Target, a PqqD family protein from Brevundimonas sp.: MSIGGTARLARGKDVMAAVLDDTVMLMSAESDGYYGLDGVARAVWDRLETPATFDEVHAHLVAMFEHDPEAIRADLIAFVEDASAEGVLDVA

Starting binder, a nanobody (VHH): QVQLVETGGGLVQPGGSLRLSCTASGFRIRFATMTWYRQAPGKQRELVAVIEYFGSLTNYTDSVRGRFTISRDNTKNMVYLQMNSLKPEDTAVYYCNVYNSDSWGQGTQVTVSS

Structure prediction before any mutation:
Amino acid sequence: MSIGGTARLARGKDVMAAVLDDTVMLMSAESDGYYGLDGVARAVWDRLETPATFDEVHAHLVAMFEHDPEAIRADLIAFVEDASAEGVLDVA
Amino acid sequence: QVQLVETGGGLVQPGGSLRLSCTASGFRIRFATMTWYRQAPGKQRELVAVIEYFGSLTNYTDSVRGRFTISRDNTKNMVYLQMNSLKPEDTAVYYCNVYNSDSWGQGTQVTVSS
Repeated sequence: MSIGGTARLARGKDVMAAVLDDTVMLMSAESDGYYGLDGVARAVWDRLETPATFDEVHAHLVAMFEHDPEAIRADLIAFVEDASAEGVLDVA
Repeated sequence: QVQLVETGGGLVQPGGSLRLSCTASGFRIRFATMTWYRQAPGKQRELVAVIEYFGSLTNYTDSVRGRFTISRDNTKNMVYLQMNSLKPEDTAVYYCNVYNSDSWGQGTQVTVSS
């Protein structure tokens, strides 16, 4: 299913997180272990402290990174799909 | 524990090309920024290239910009460094790294000989 601009994104409900310097360390009941979010992945996680639409998160990233907005959109779609499959994000 | 294995190094002439690969196993590295470093004999390890989880977000040290390209395949848990127009000054052991950790692989030797 394609992620539309009005899709609602939120942090996964069963994820435990701890911040270590520039990295958010996550553990999810749906994953085989834990992993870190740094850089742009951390930026998405931080923005979703409160739920937001895909377009709102995209706009946030475009403002933060001086980079092609359409390339950011394509990468954000792939990230949301991966993170949803791991239980890190919820998509509605 | 993360294990990083660098491959693809070798001996090439100036102007040649090599493609380095970094395979990560063990600790999950999904969503992580990945980095290539290099260390020439008698010198400190230096940053070469950075790639975010968003594969279009990359950066390079000035001496390699335009000649080297970092890329990643998140489904294979791999990162690559395409090195073109190689110069003798690029001679070094190349290392990949995750989370700016103190955990290093063996590295892969690149030798550019005139």

The site on the target combined a strand (Y34 to L37), a largely hydrophobic helical surface (V40, V44, L61, L76, F79) and a loop carrying F65 and H67, with the acidic D38, D75, D82 and E86 alongside. Numbering is sequential along each chain and follows no antibody scheme. All structures and binding effects here were computed, and none was measured. Each round was compared with the reference, the best design up to that point.

Round 1 | mut R28->L, F31->Y, L57->R | predicted affinity flag: FLAT. In CDR1, L28 gave up a salt bridge to target E86 and made a backbone hydrogen bond with Y34. Y31 kept the ring's packing and added a hydrogen bond to target D82. In CDR2, R57 traded packing against target V40 and F65 for a salt bridge with D75. Gains and losses may have cancelled, and the starting design remained the reference.

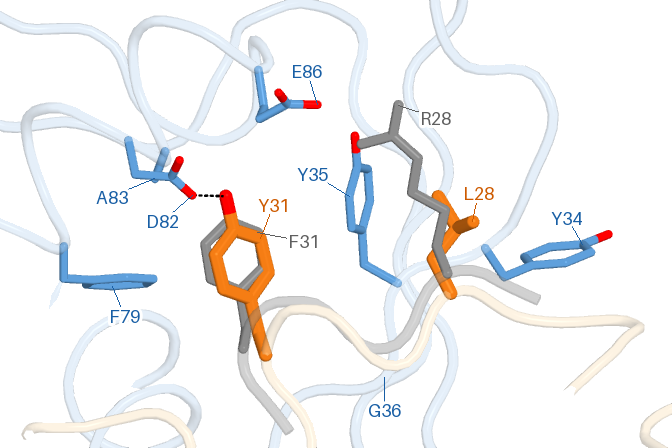
F31->Y and R28->L near target Y34, Y35, D82 and E86, with old side chains gray, new ones orange and target residues blue. In every panel, a dashed line is a polar contact in that particular model; some don't hold up in repeat predictions, and the text doesn't count them.

Round 2: as far as predicted binding went, F54->T was severely detrimental. This CDR2 phenylalanine had rested against target V40, L61, D75, L76 and F79, and the variant could not be placed reliably. A short, polar threonine probably could not fill that mostly hydrophobic pocket.

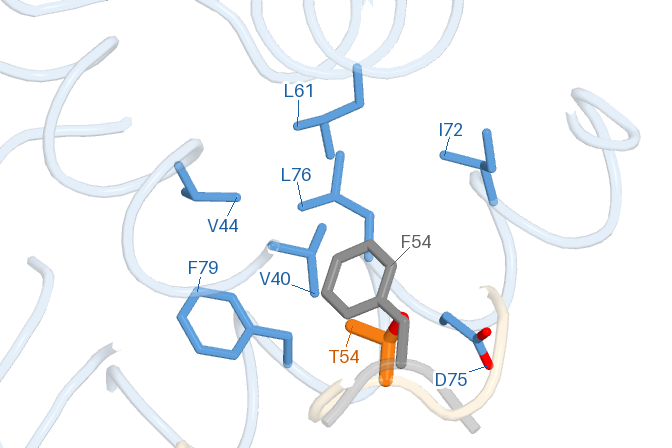
F54->T, with the variant laid onto the earlier pose, among target V40, L61, L76 and F79.

Round 3: introduced into the reference, F27->N and F54->Y produced a loss in predicted binding. F27 in CDR1 had covered target M25 and Y34, while F54 had occupied the helical pocket. No dependable pose emerged, so contacts could not show whether the missing ring or the added hydroxyl mattered more.

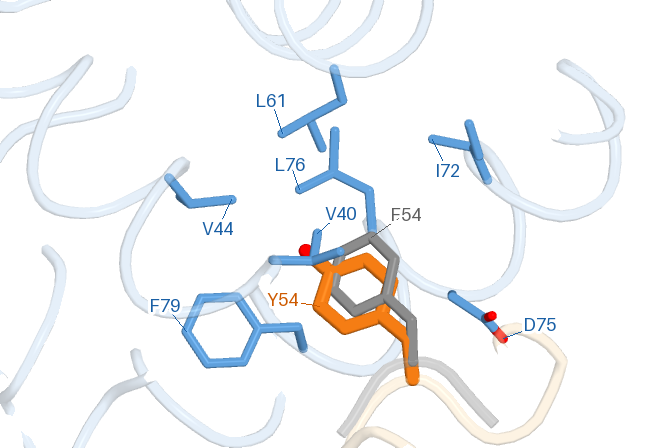
F54->Y beside target V40, V44, L76 and F79.

Round 4, R28->N, L57->F and Y99->L on the binder: predicted binding was up against the reference. N28 lost the salt bridge to target E86 but paired its backbone with Y34. F57 retained the leucine's contacts with target V40, F65 and H67 and also reached I72. In CDR3, L99 still lay against target T23, G36 and D38, without the tyrosine's hydrogen bond to the G36 backbone. No single replacement could be credited, and all three were carried forward.

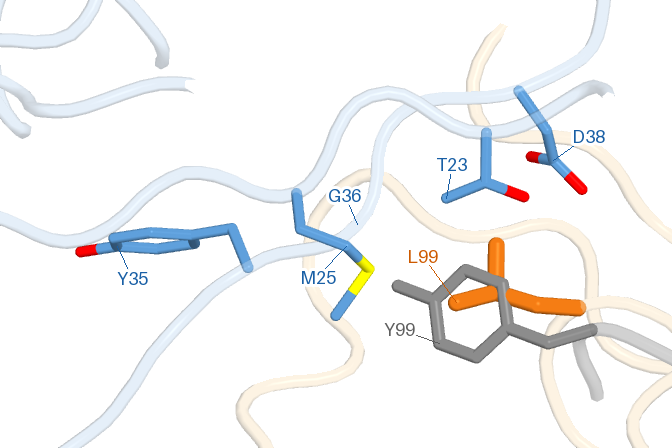
Y99->L beside target T23, G36 and D38.

Round 5 | mut G26->D, F54->L, G55->H | predicted affinity flag: DOWN. Binder position 26 only grazed target Y34 before and after, and position 55 kept its backbone hydrogen bond to D75. The clearest change was at 54, where leucine held target V40 and D75 but lost A41, V44, L61, L76 and F79. An underfilled pocket was the likeliest cause, suggesting that hydrophobicity alone was insufficient.

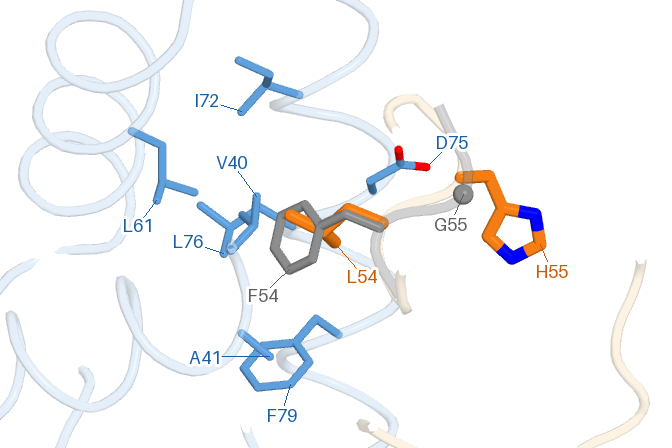
F54->L and G55->H near target V40, D75, L76 and F79.

Round 6: for modelled binding to the target, E52->L was strongly detrimental. The CDR2 glutamate had hydrogen-bonded to the backbone of target V40, which leucine merely brushed. Binder Y53 also lost its packing with target A78, and F54 its contact with V44. A carboxylate can accept a bond from a backbone amide where a hydrocarbon cannot, and that bond may have positioned the loop.

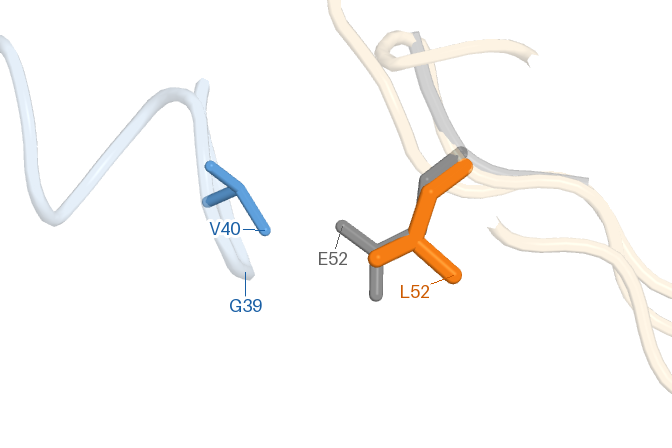
E52->L beside target G39 and V40.

Round 7: placed in the reference, F31->I and Y53->R produced a large loss in computed binding. F31 in CDR1 had spanned target Y35 and L37 on the strand and F79, D82, A83 and E86 on the helix. Y53 in CDR2 had leaned on that helix, hydrogen-bonding to target D82 and the A78 backbone. The variant had no trustworthy pose, and this round could not separate the two replacements.

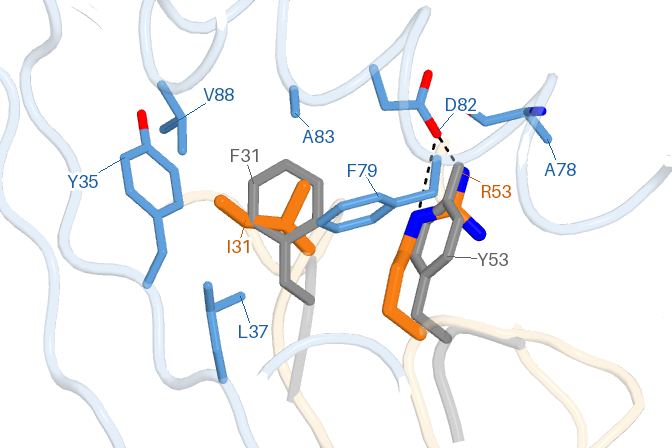
F31->I and Y53->R near target Y35, L37, F79 and D82.

Round 8, F27->Y and F54->N on the binder: predicted binding was far below the reference. F27 had lain along target M25 and Y34 to G36, but the new pose was too uncertain to read. Tyrosine preserved a ring at 27, so the small polar amide facing the hydrophobic pocket at 54 was the stronger suspect.

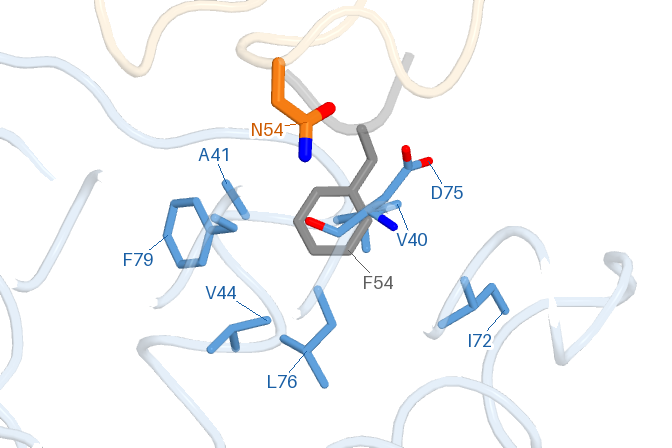
F54->N, with the variant superimposed on the earlier pose, among target V40, V44, L76 and F79.

Round 9 | mut Y53->N, F54->Y | predicted affinity flag: sharply DOWN. N53 kept no stable contact where tyrosine had engaged target A78, F79 and D82. Y54 touched target D75, A78 and F79 but no longer V40, A41, V44, L61 or L76, perhaps because its hydroxyl was costly to bury. The hydrogen bonds from binder E52 to target V40 and from binder S56 to target H67 also disappeared, consistent with a displaced CDR2.

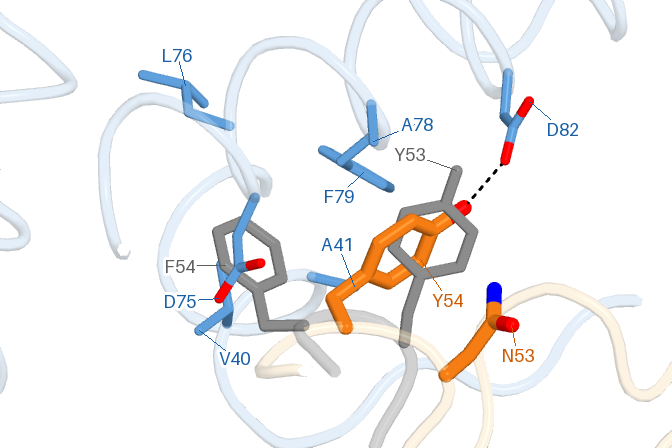
F54->Y and Y53->N near target V40, D75, A78, F79 and D82.

Round 10: in terms of predicted binding, R30->I with A32->L was beneficial. I30 stayed against target E86 but gave up the arginine's salt bridge and its contact with Y35. L32 packed against target G36 and L37, where alanine had made a backbone hydrogen bond to G36. Binder E52 gained contact with target G39, while binder F27 lost M25, Y35 and G36. Added nonpolar surface in CDR1 may have outweighed those losses, and the pair entered the reference together.

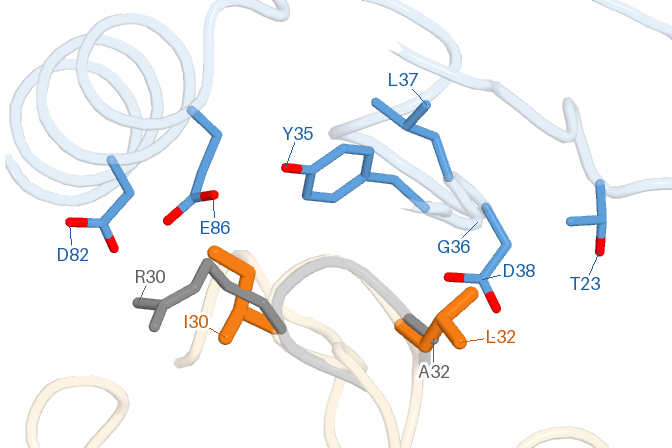
R30->I and A32->L near target Y35, G36, L37 and E86.

Round 11: introduced into the reference, F54->M and F57->N produced a large drop in expected binding. Flexible methionine retained only target V40, D75 and F79 from the ring's contacts. N57 had no lasting contact where phenylalanine had met target V40, F65, H67 and I72, and binder E52 lost its bond to V40. Removing both rings probably loosened CDR2 as a whole.

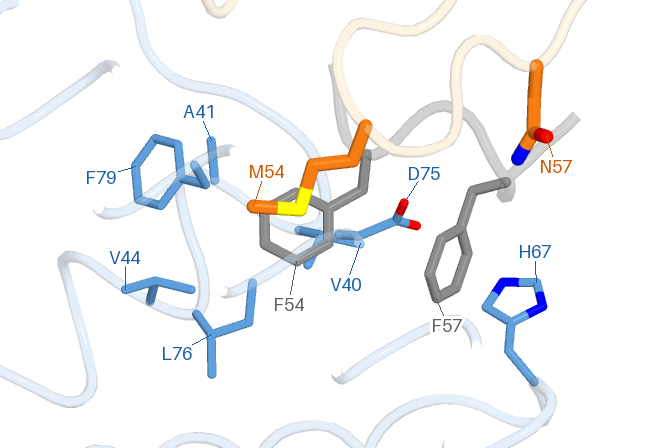
F54->M and F57->N near target V40, H67, D75 and F79.

Round 12, N28->D and F54->R on the binder: modelled binding was steeply down against the reference. N28 had touched only target Y35, whereas F54 had filled the helical pocket. The variant could not be positioned with confidence. A charge in that pocket was a plausible cause, although D28 also brought an acid toward an already acidic site.

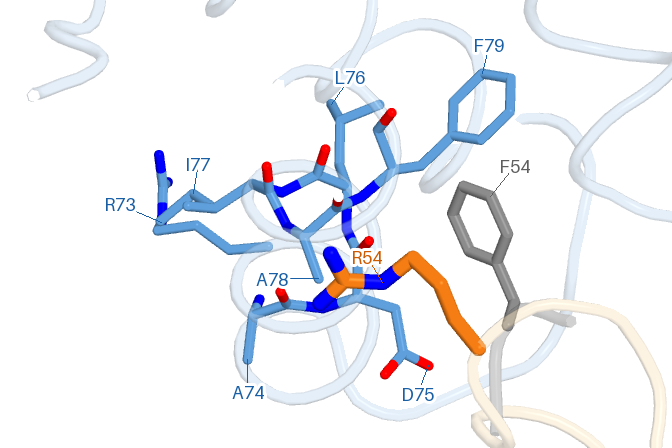
F54->R, with the variant laid onto the earlier pose, beside target D75, L76, A78 and F79.

Round 13 | mut L32->D | predicted affinity flag: DOWN. Leucine had covered target G36 and L37, while aspartate scarcely reached G36, and neighbouring binder T33 lost its backbone hydrogen bond to target D38. Lost packing and repulsion from D38 could both have contributed.

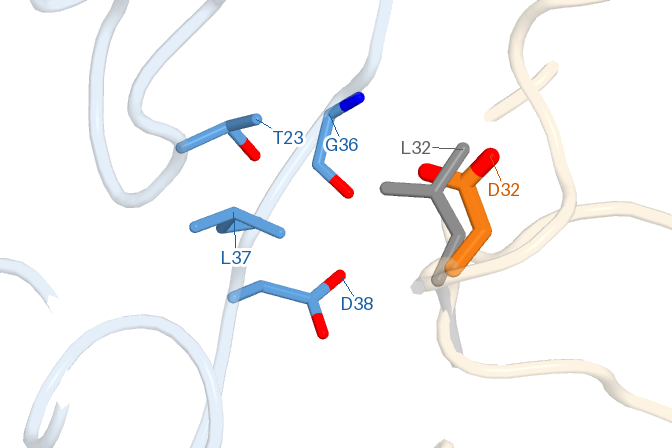
L32->D beside target T23, G36, L37 and D38.

Round 14: as far as computed binding went, S56->A with F57->A was neutral. S56 had hydrogen-bonded to target H67 and D75, F57 had sat against V40, F65, H67 and I72, and neither alanine held a persistent contact. Binder E52 also lost its bond to target V40. New CDR1 contacts with target Y34, Y35 and E86 may have compensated, but the contacts did not fully explain the tolerance. The reference kept S56 and F57.

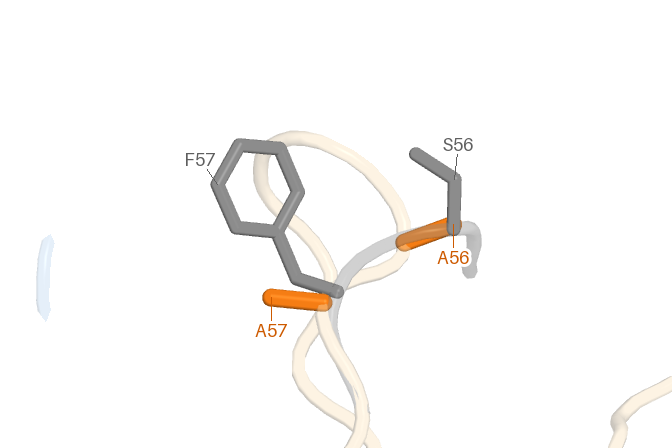
F57->A and S56->A, with the old binder laid onto the new pose and no target residue near enough to draw.

Round 15: added to the reference, Y53->R produced a gain in predicted binding. Arginine preserved the contact with target F79 and the hydrogen bond to the A78 backbone, reached A41, and formed a salt bridge with D82 in place of a hydrogen bond. A long cationic side chain apparently suited this acidic edge, and it was carried forward. That pointed to F31->I as the liability in round 7, though the background had since changed.

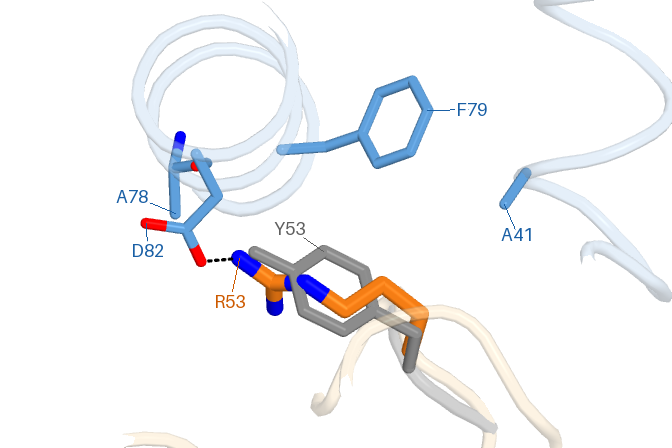
Y53->R beside target A41, A78, F79 and D82.

Round 16, I30->V and F31->I on the binder: predicted binding fell far below the reference. V30 lost the isoleucine's contacts with target Y35 and D82. I31 kept only target Y35, letting go of L37, F79, D82 and A83. Hydrogen bonds from binder R53 to target A78 and from binder G55 to target D75 also went. As in round 7, a branched aliphatic residue seemed unable to stand in for the ring at 31, though it was never tried alone.

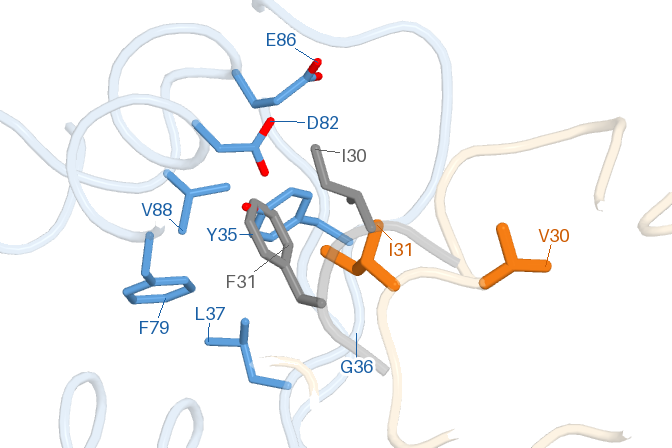
F31->I and I30->V near target Y35, L37, F79 and D82.

The best design overall came from round 15. It carried R28->N, R30->I, A32->L, Y53->R, L57->F and Y99->L, had a confidently modelled interface, and was predicted to bind far better than the start.

Final binder: QVQLVETGGGLVQPGGSLRLSCTASGFNIIFLTMTWYRQAPGKQRELVAVIERFGSFTNYTDSVRGRFTISRDNTKNMVYLQMNSLKPEDTAVYYCNVLNSDSWGQGTQVTVSS

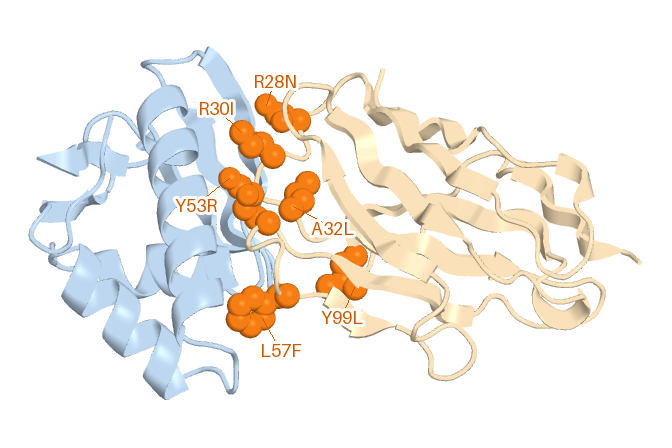
The whole final complex, with the target pale blue, the binder pale orange and side chains that differ from the start as orange spheres.

Against this target, the predictions favored an interface carried by CDR1 and CDR2, with phenylalanine at binder position 54 in the helical pocket and an aromatic ring at 31 bridging strand and helix. Around these they favored glutamate at 52 for the target V40 backbone, arginine at 53 for target D82, and nonpolar side chains at 30 and 32, which improved as a pair. Binder T33 hydrogen-bonded to target D38 but was never varied, while positions 56 and 57 made contacts yet tolerated alanine. The predictions argued against an acid at 32, leucine at 52 and isoleucine at 31, and most consistently against replacing F54, since every variant lacking it fared worse.